Side-chain edits in a nanobody modelled against a Nocardiopsis DUF4253 protein

The target was a DUF4253 domain-containing protein from an unclassified Nocardiopsis, with the sequence: MNTEEAVERLEEHITNTVAVLPETLELEPVGPVIKGASCDDPTDGGSQDRVMAARSYWLTGLPVEDNEANAELLHQYWTDHGYVMVHDDRPDDMYIAVRNEEDAFSLALRSNIDGKLSISASSPCFWPEGTPPA

The starting nanobody, numbered sequentially rather than by an antibody scheme, was: EVQLVESGGGLVQAGGSLRLSCAASGFTLEDSDVYWYRQAPGKEREWVAAILLFPGILYADSVKGRFTISRDNSKNTVYLQMNSLKPEDTAVYYCNVIPWKGRVPEDEYWGQGTQVTVSS

Here is the predicted structure of the unmutated complex.
């Protein structure tokens, strides 16, 4: 998996996840598409060049009063599609984090204090060109 | 009242260092996502570094190994330590904050920016 493929998979994870939400949903970018972010473990001696990709969106077009129902739709989707729950802090906080067991991509649902939802995705570490440098 | 104030910019020679600060009032940075961006004259604004609740601390490839982002919760301040500065790092640097807790009227906040100029 190279950088271009990692970004495509981020968007695919997000698109498939939010497809269970009402059709009024609109995705509004939060920050940039993060590419080439460092994710090397300094203790493994030779992997300083590995990177990760990440992407976040606001989930707009959803009534705030529906947040718990919509969070449950996402929870069900993730449970049914091979994601493991890493965090589910409901009802105290609207925060759900998952990791896909097949490809190790992670996603999270959060709301701010006003109930505006966001969805985020991040890749595992990968080589920018898809393979270790020569 | 909610405010973000960037500081620490200035003129420095290539190879030098600066530490930028983004100080917040009205909400806590501990419970916030913080991005640093920069914008050079005639260029689009680009992301530089982030300290996010999820997935964590991230750096753009162009600054990896030279820049370090950190947070001091006791001062409600995020820092960008910039080492080995190059002329191409010359830009106005902005912090952008998305608070996840605390009562605030906006979804995200921007500082007014601090100028960094690196002479060759």
């Amino acid at each position: 998996m190279n950088t271009e493929e990692a970004v495509e998979r981020l968007e695919e994870h997000i698109t498939n996840t939010v497809a269970v939400l009402p059709e009024t949903l609109e995705l509004e970018p939060v920050g940039p598409v993060i590419k080439g972010a460092s994710c090397d473990d300094p203790t493994d001696g030779g992997s300083q060049d590995r990177v990760m990709a990440a992407r976040s969106y606001w989930l707009t077009g959803l009534p705030v009063e529906d947040n718990e129902a919509n969070a449950e739709l996402l929870h069900q989707y993730w449970t049914d599609h091979g994601y493991v729950m890493v965090h589910d802090d409901r009802p105290d906080d609207m925060y759900i984090a998952v990791r896909n067991e097949e490809d190790a991509f992670s996603l999270a649902l959060r709301s701010n204090i006003d109930g505006k939802l966001s969805i985020s995705a991040s890749s595992p570490c990968f080589w920018p060109e898809g393979t270790p440098p020569a | 009242e909610v405010q973000l104030v960037e500081s620490g910019g200035g003129l420095v020679q290539a190879g030098g260092s600066l530490r930028l600060s983004c100080a917040a009032s009205g909400f806590t940075l501990e419970d916030s996502d913080v991005y640093w961006y920069r914008q050079a004259p005639g260029k689009e604004r680009e992301w530089v570094a982030a300290i996010l609740l999820f997935p964590g601390i991230l750096y753009a490839d162009s600054v990896k190994g030279r820049f370090t982002i950190s947070r001091d919760n006791s001062k409600n301040t995020v820092y960008l330590q910039m080492n080995s500065l190059k002329p191409e790092d010359t830009a106005v640097y902005y912090c952008n904050v998305i608070p996840w807790k605390g009562r605030v009227p906006e979804d995200e906040y921007w500082g007014q920016g601090t100028q960094v100029t690196v002479s060759s």

All structures and binding effects described here were computed rather than measured, and they may be mistaken.

The first step, P55L in CDR2, gave a better predicted binder. Proline had rested against target M52 and S122, whereas leucine kept only M52. Next to it, binder F54 exchanged target A108 and S120 for Y95 and R110. Removing the proline ring may have let the loop settle differently, while leucine still offered the methionine a nonpolar partner. The edit was carried forward.

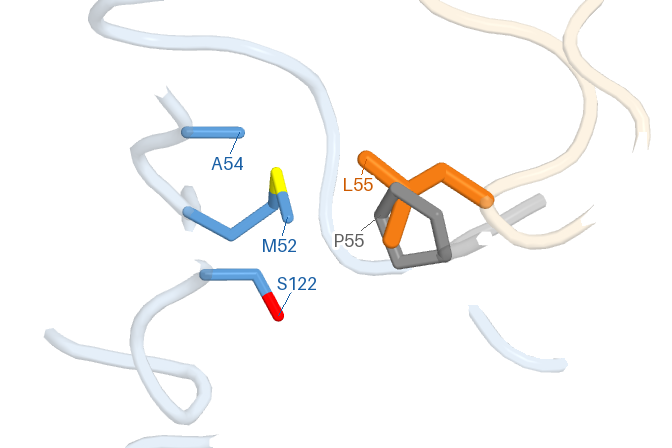
P55L is shown with target M52, A54 and S122; in the close-ups, the old side chain is gray, the new one orange and the target's residues blue. In every panel, a dashed line is a polar contact in that particular model; only those that persist from model to model count as bonds in the text.

Y35E, in CDR1, scored below the best design so far and was dropped. The tyrosine had lain against target G31 and P32, but glutamate found no lasting partner, and binder W47 also lost P32. Glycine and proline present a surface well suited to an aromatic ring, with no charge to compensate a carboxylate. Binder D107 also came close to the like-charged target D114, which may have added to the cost.

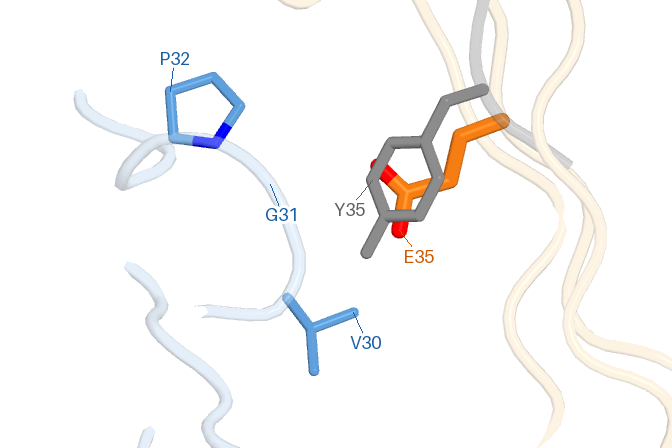
Y35E is shown beside target V30, G31 and P32.

Y59D in CDR2 left predicted binding about the same. Tyrosine had only grazed the target loop from G36 to S38. Aspartate formed a hydrogen bond with S38, and binder D61 came against target G36. A polar contact can do little more than replace bonds to water, which may explain the lack of benefit. Tyrosine was retained.

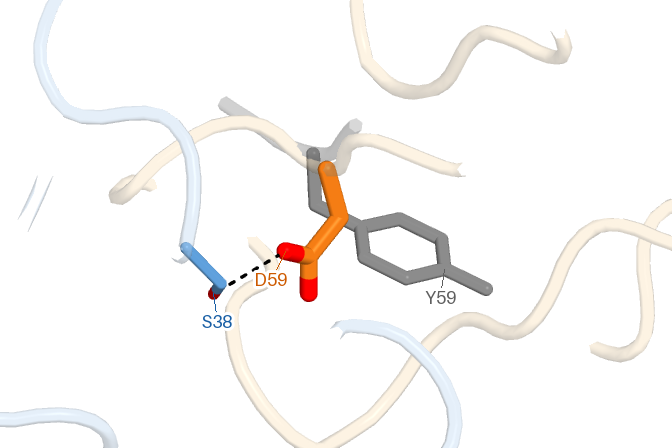
Y59D is shown next to target S38.

The CDR3 edit W100F was computed to be unfavorable and was not kept. Tryptophan had spanned target W58, R110, S111, N112 and S118, of which the smaller ring reached only R110. Binder F54 shifted from target R110 to A108, and binder R103 lost its salt bridge to target D114. The poorer coverage of this patch was a likely cause.

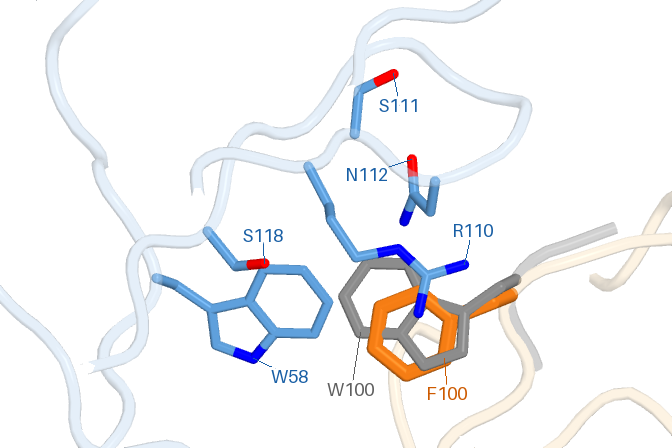
W100F is shown among target W58, R110, S111, N112 and S118.

With F54W in CDR2, the nanobody was predicted to bind better. Phenylalanine had touched target Y95 and R110. Tryptophan gave up Y95, kept R110 and extended across the target strand residues A54, S120, A121 and S122. Such small side chains plausibly left room for a broad indole to lie close to the sheet, outweighing the loss of the salt bridge between binder R103 and target D114. The best design so far became F54W/P55L.

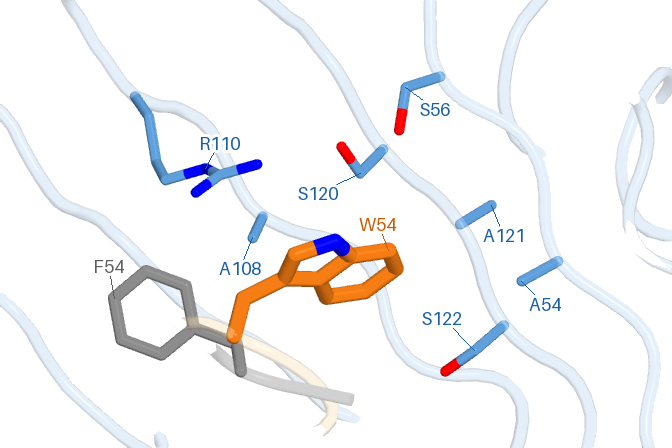
F54W is shown with target residues including A54, R110, S120, A121 and S122.

E108Y in CDR3 produced a poorer predicted binder. Glutamate had made only marginal contact with target W58, and tyrosine formed no stable contact at all, despite the chance to pair two aromatic rings. The contacts did not explain the decline, and glutamate stayed.

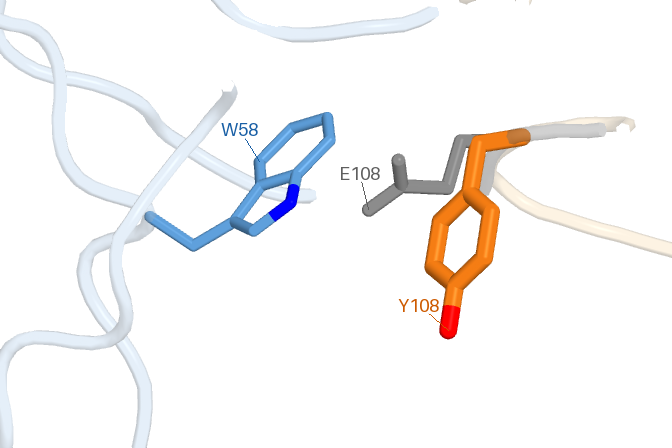
E108Y is shown near target W58.

The next step, Y35S in CDR1, scored below the best design so far. Serine lost the ring's contacts with target G31 and P32, while binder W47 parted from P32 and binder L58 from target I34 and A37. New interactions appeared, including a backbone hydrogen bond from binder D61 to target G36 and a salt bridge from binder K64 to target D40, but they did not compensate. Since both a neutral and an acidic replacement fared worse, loss of the ring was the simplest explanation. Y35 was kept.

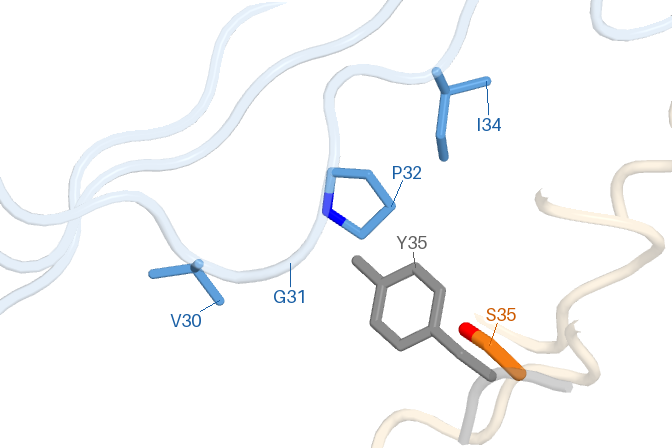
Y35S is shown beside target V30, G31, P32 and I34.

K101H in CDR3 was predicted to bind worse and was set aside. Lysine had lightly brushed target D93 and I113, whereas histidine brushed only I113, and binder L58 lost target A37. A long, positively charged side chain may have been useful near the acidic D93, although such faint contacts made this a tentative inference.

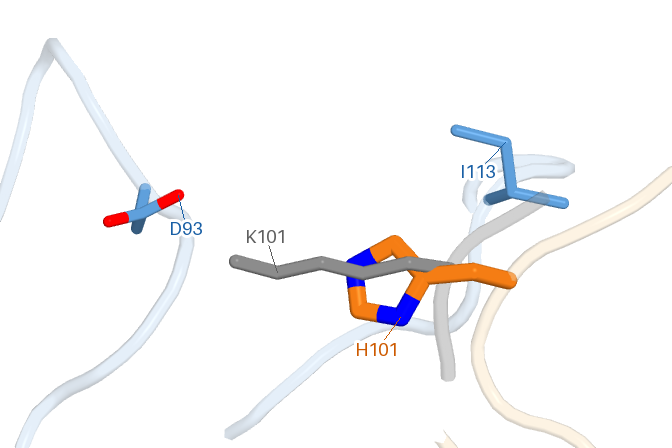
K101H is shown with target D93 and I113.

D33N in CDR1 scored far below the best design so far and was discarded. Aspartate had formed a salt bridge with target R110. Asparagine has nearly the same shape but no charge, which pointed to the ion pair as important. The edited nanobody could not be placed reliably on the target, however, so its contacts could not confirm this reading.

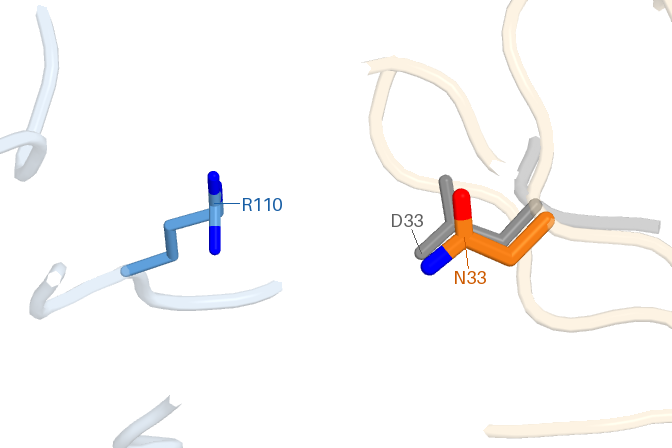
D33N is shown with target R110.

G102S in CDR3 was computed to be favorable. Serine, like glycine, only skimmed target I113, but the neighboring binder R103 now settled against that isoleucine. The benefit may therefore have been indirect, with the less flexible serine steadying a useful loop shape. The edit was adopted, making F54W/P55L/G102S the best design so far.

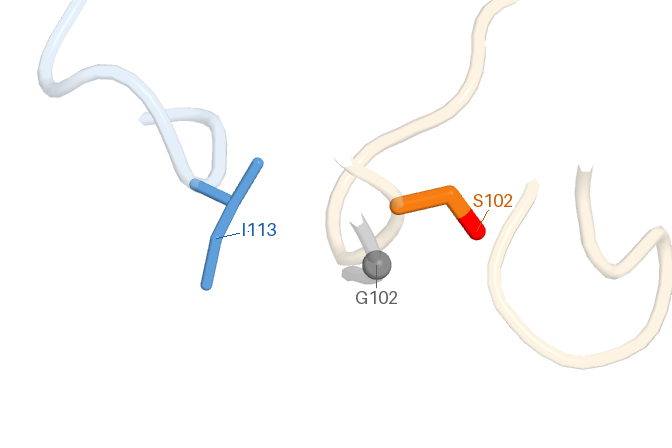
G102S is shown next to target I113.

The CDR2 reversion W54F made a poorer predicted binder. Phenylalanine returned to target Y95 and R110, leaving A54 and the stretch from S120 to S122. Binder L55 also lost target S122, binder W47 lost target A37, and binder K64 no longer lay against target S38. This supported the idea that the larger ring helped seat the nanobody on the sheet, and W54 remained.

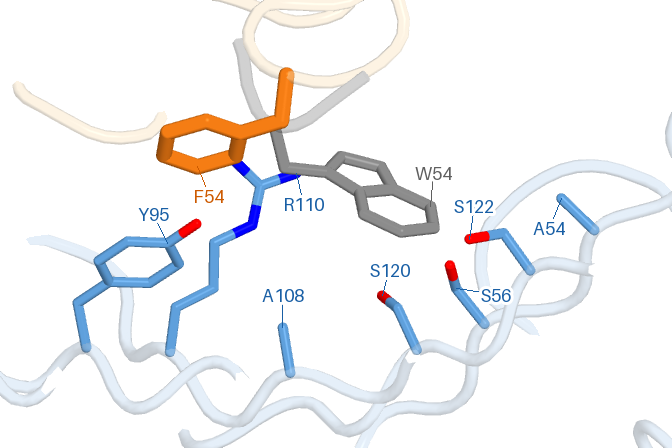
W54F is shown with target residues including A54, Y95, R110, S120 and S122.

With D33W in CDR1, the design was predicted to bind worse. The salt bridge to target R110 gave way to contacts with target V30 and S56, and binder W54 lost target A54, S120 and S122. The new packing may explain why the penalty was milder than for asparagine, but neither uncharged residue matched aspartate, which was retained.

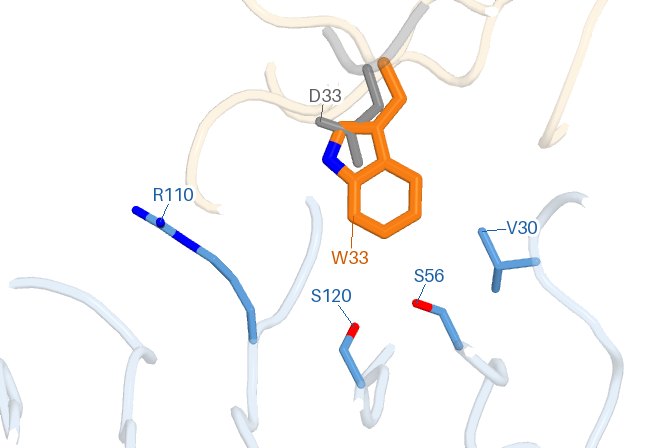
D33W is shown among target V30, S56, R110 and S120.

K101P in CDR3 was computed to be strongly unfavorable and was rejected. Like histidine, proline stayed at the fringe of target I113 and lost the slight contact with target D93. That small change did not account for so large a decline. Proline restricts the backbone and removes an amide hydrogen, so it may also have strained the loop beside binder W100.

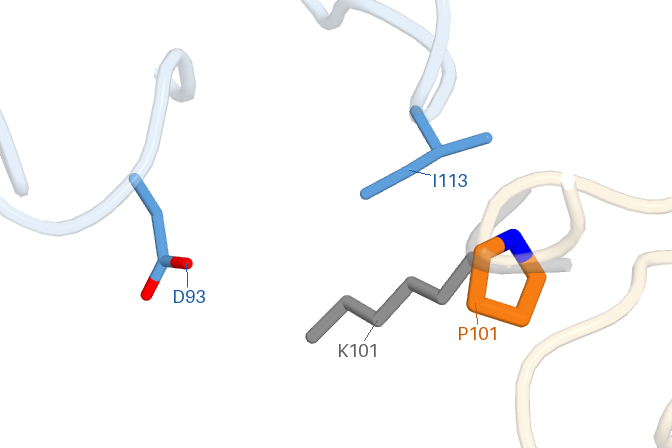
K101P is shown with target D93 and I113.

Y59S in CDR2 scored level with the best design so far and was not adopted. In this background, tyrosine had shared a backbone hydrogen bond with target S38, while serine merely approached target G36, A37 and S38. Together with the aspartate result, this suggested that little depended on the side chain at binder position 59.

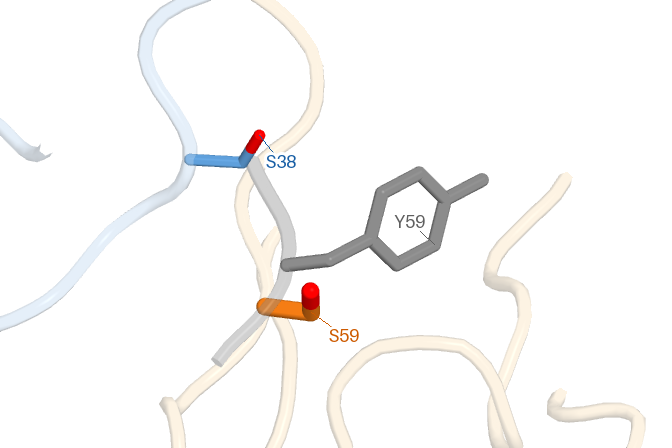
Y59S is shown next to target S38.

W100F in CDR3, now made on F54W/P55L/G102S, was computed to be roughly neutral. This time phenylalanine held target W58, R110, S111 and N112 and preserved the backbone hydrogen bond to target I113, losing only S118. The smaller ring apparently sufficed when it stayed seated. Because F54W and G102S had both been added since the earlier attempt, neither alone could be credited with this tolerance. Tryptophan was kept.

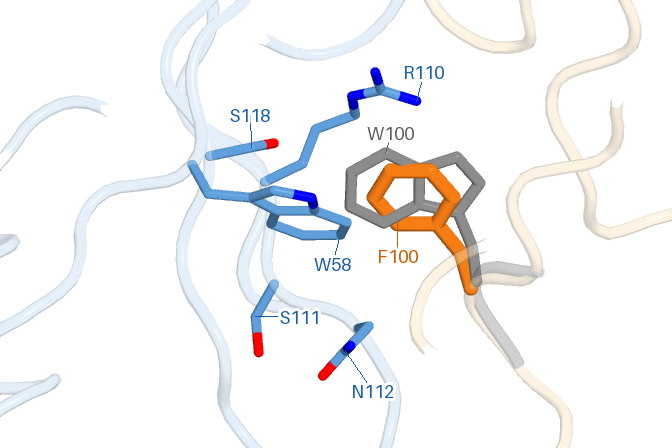
W100F is shown among target W58, R110, S111, N112 and S118.

The best design overall, F54W/P55L/G102S, was predicted to bind far better than the starting nanobody, with a confidently modelled interface. Its sequence was: EVQLVESGGGLVQAGGSLRLSCAASGFTLEDSDVYWYRQAPGKEREWVAAILLWLGILYADSVKGRFTISRDNSKNTVYLQMNSLKPEDTAVYYCNVIPWKSRVPEDEYWGQGTQVTVSS

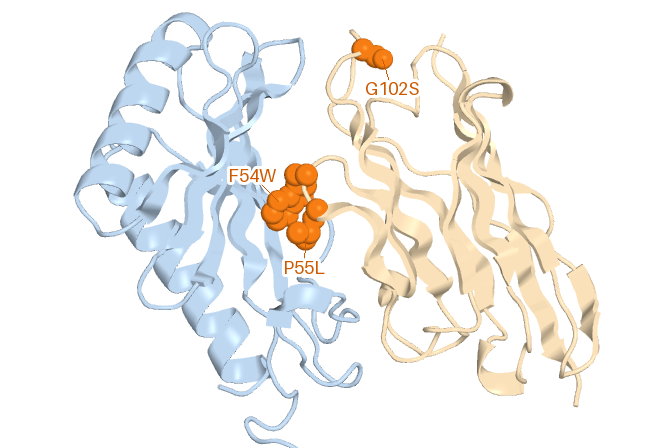
The whole final complex is shown with the target in pale blue, the binder in pale orange and the side chains that differ from the start as orange spheres.

Against this target, the predictions favored an acidic residue at binder position 33 to pair with target R110, flanked by aromatic rings at binder positions 54 and 100. Tryptophan was preferred at 54, over the small residues of the target's strands, and was the more dependable choice at 100, where phenylalanine matched it in only one background. They also favored binder Y35 against target G31 and P32, binder L55 against target M52, and lysine and serine at binder positions 101 and 102.

Binder Y37, W47 and L58 covered the target loop from P32 to A37, and binder R103 and D107 paired with target D114 and K116, though none of these was edited. Binder position 59 tolerated both small polar replacements. The predictions argued against small or acidic residues at binder position 35, histidine at 101 and tyrosine at 108, and most strongly against neutralizing D33 to asparagine or placing proline at 101.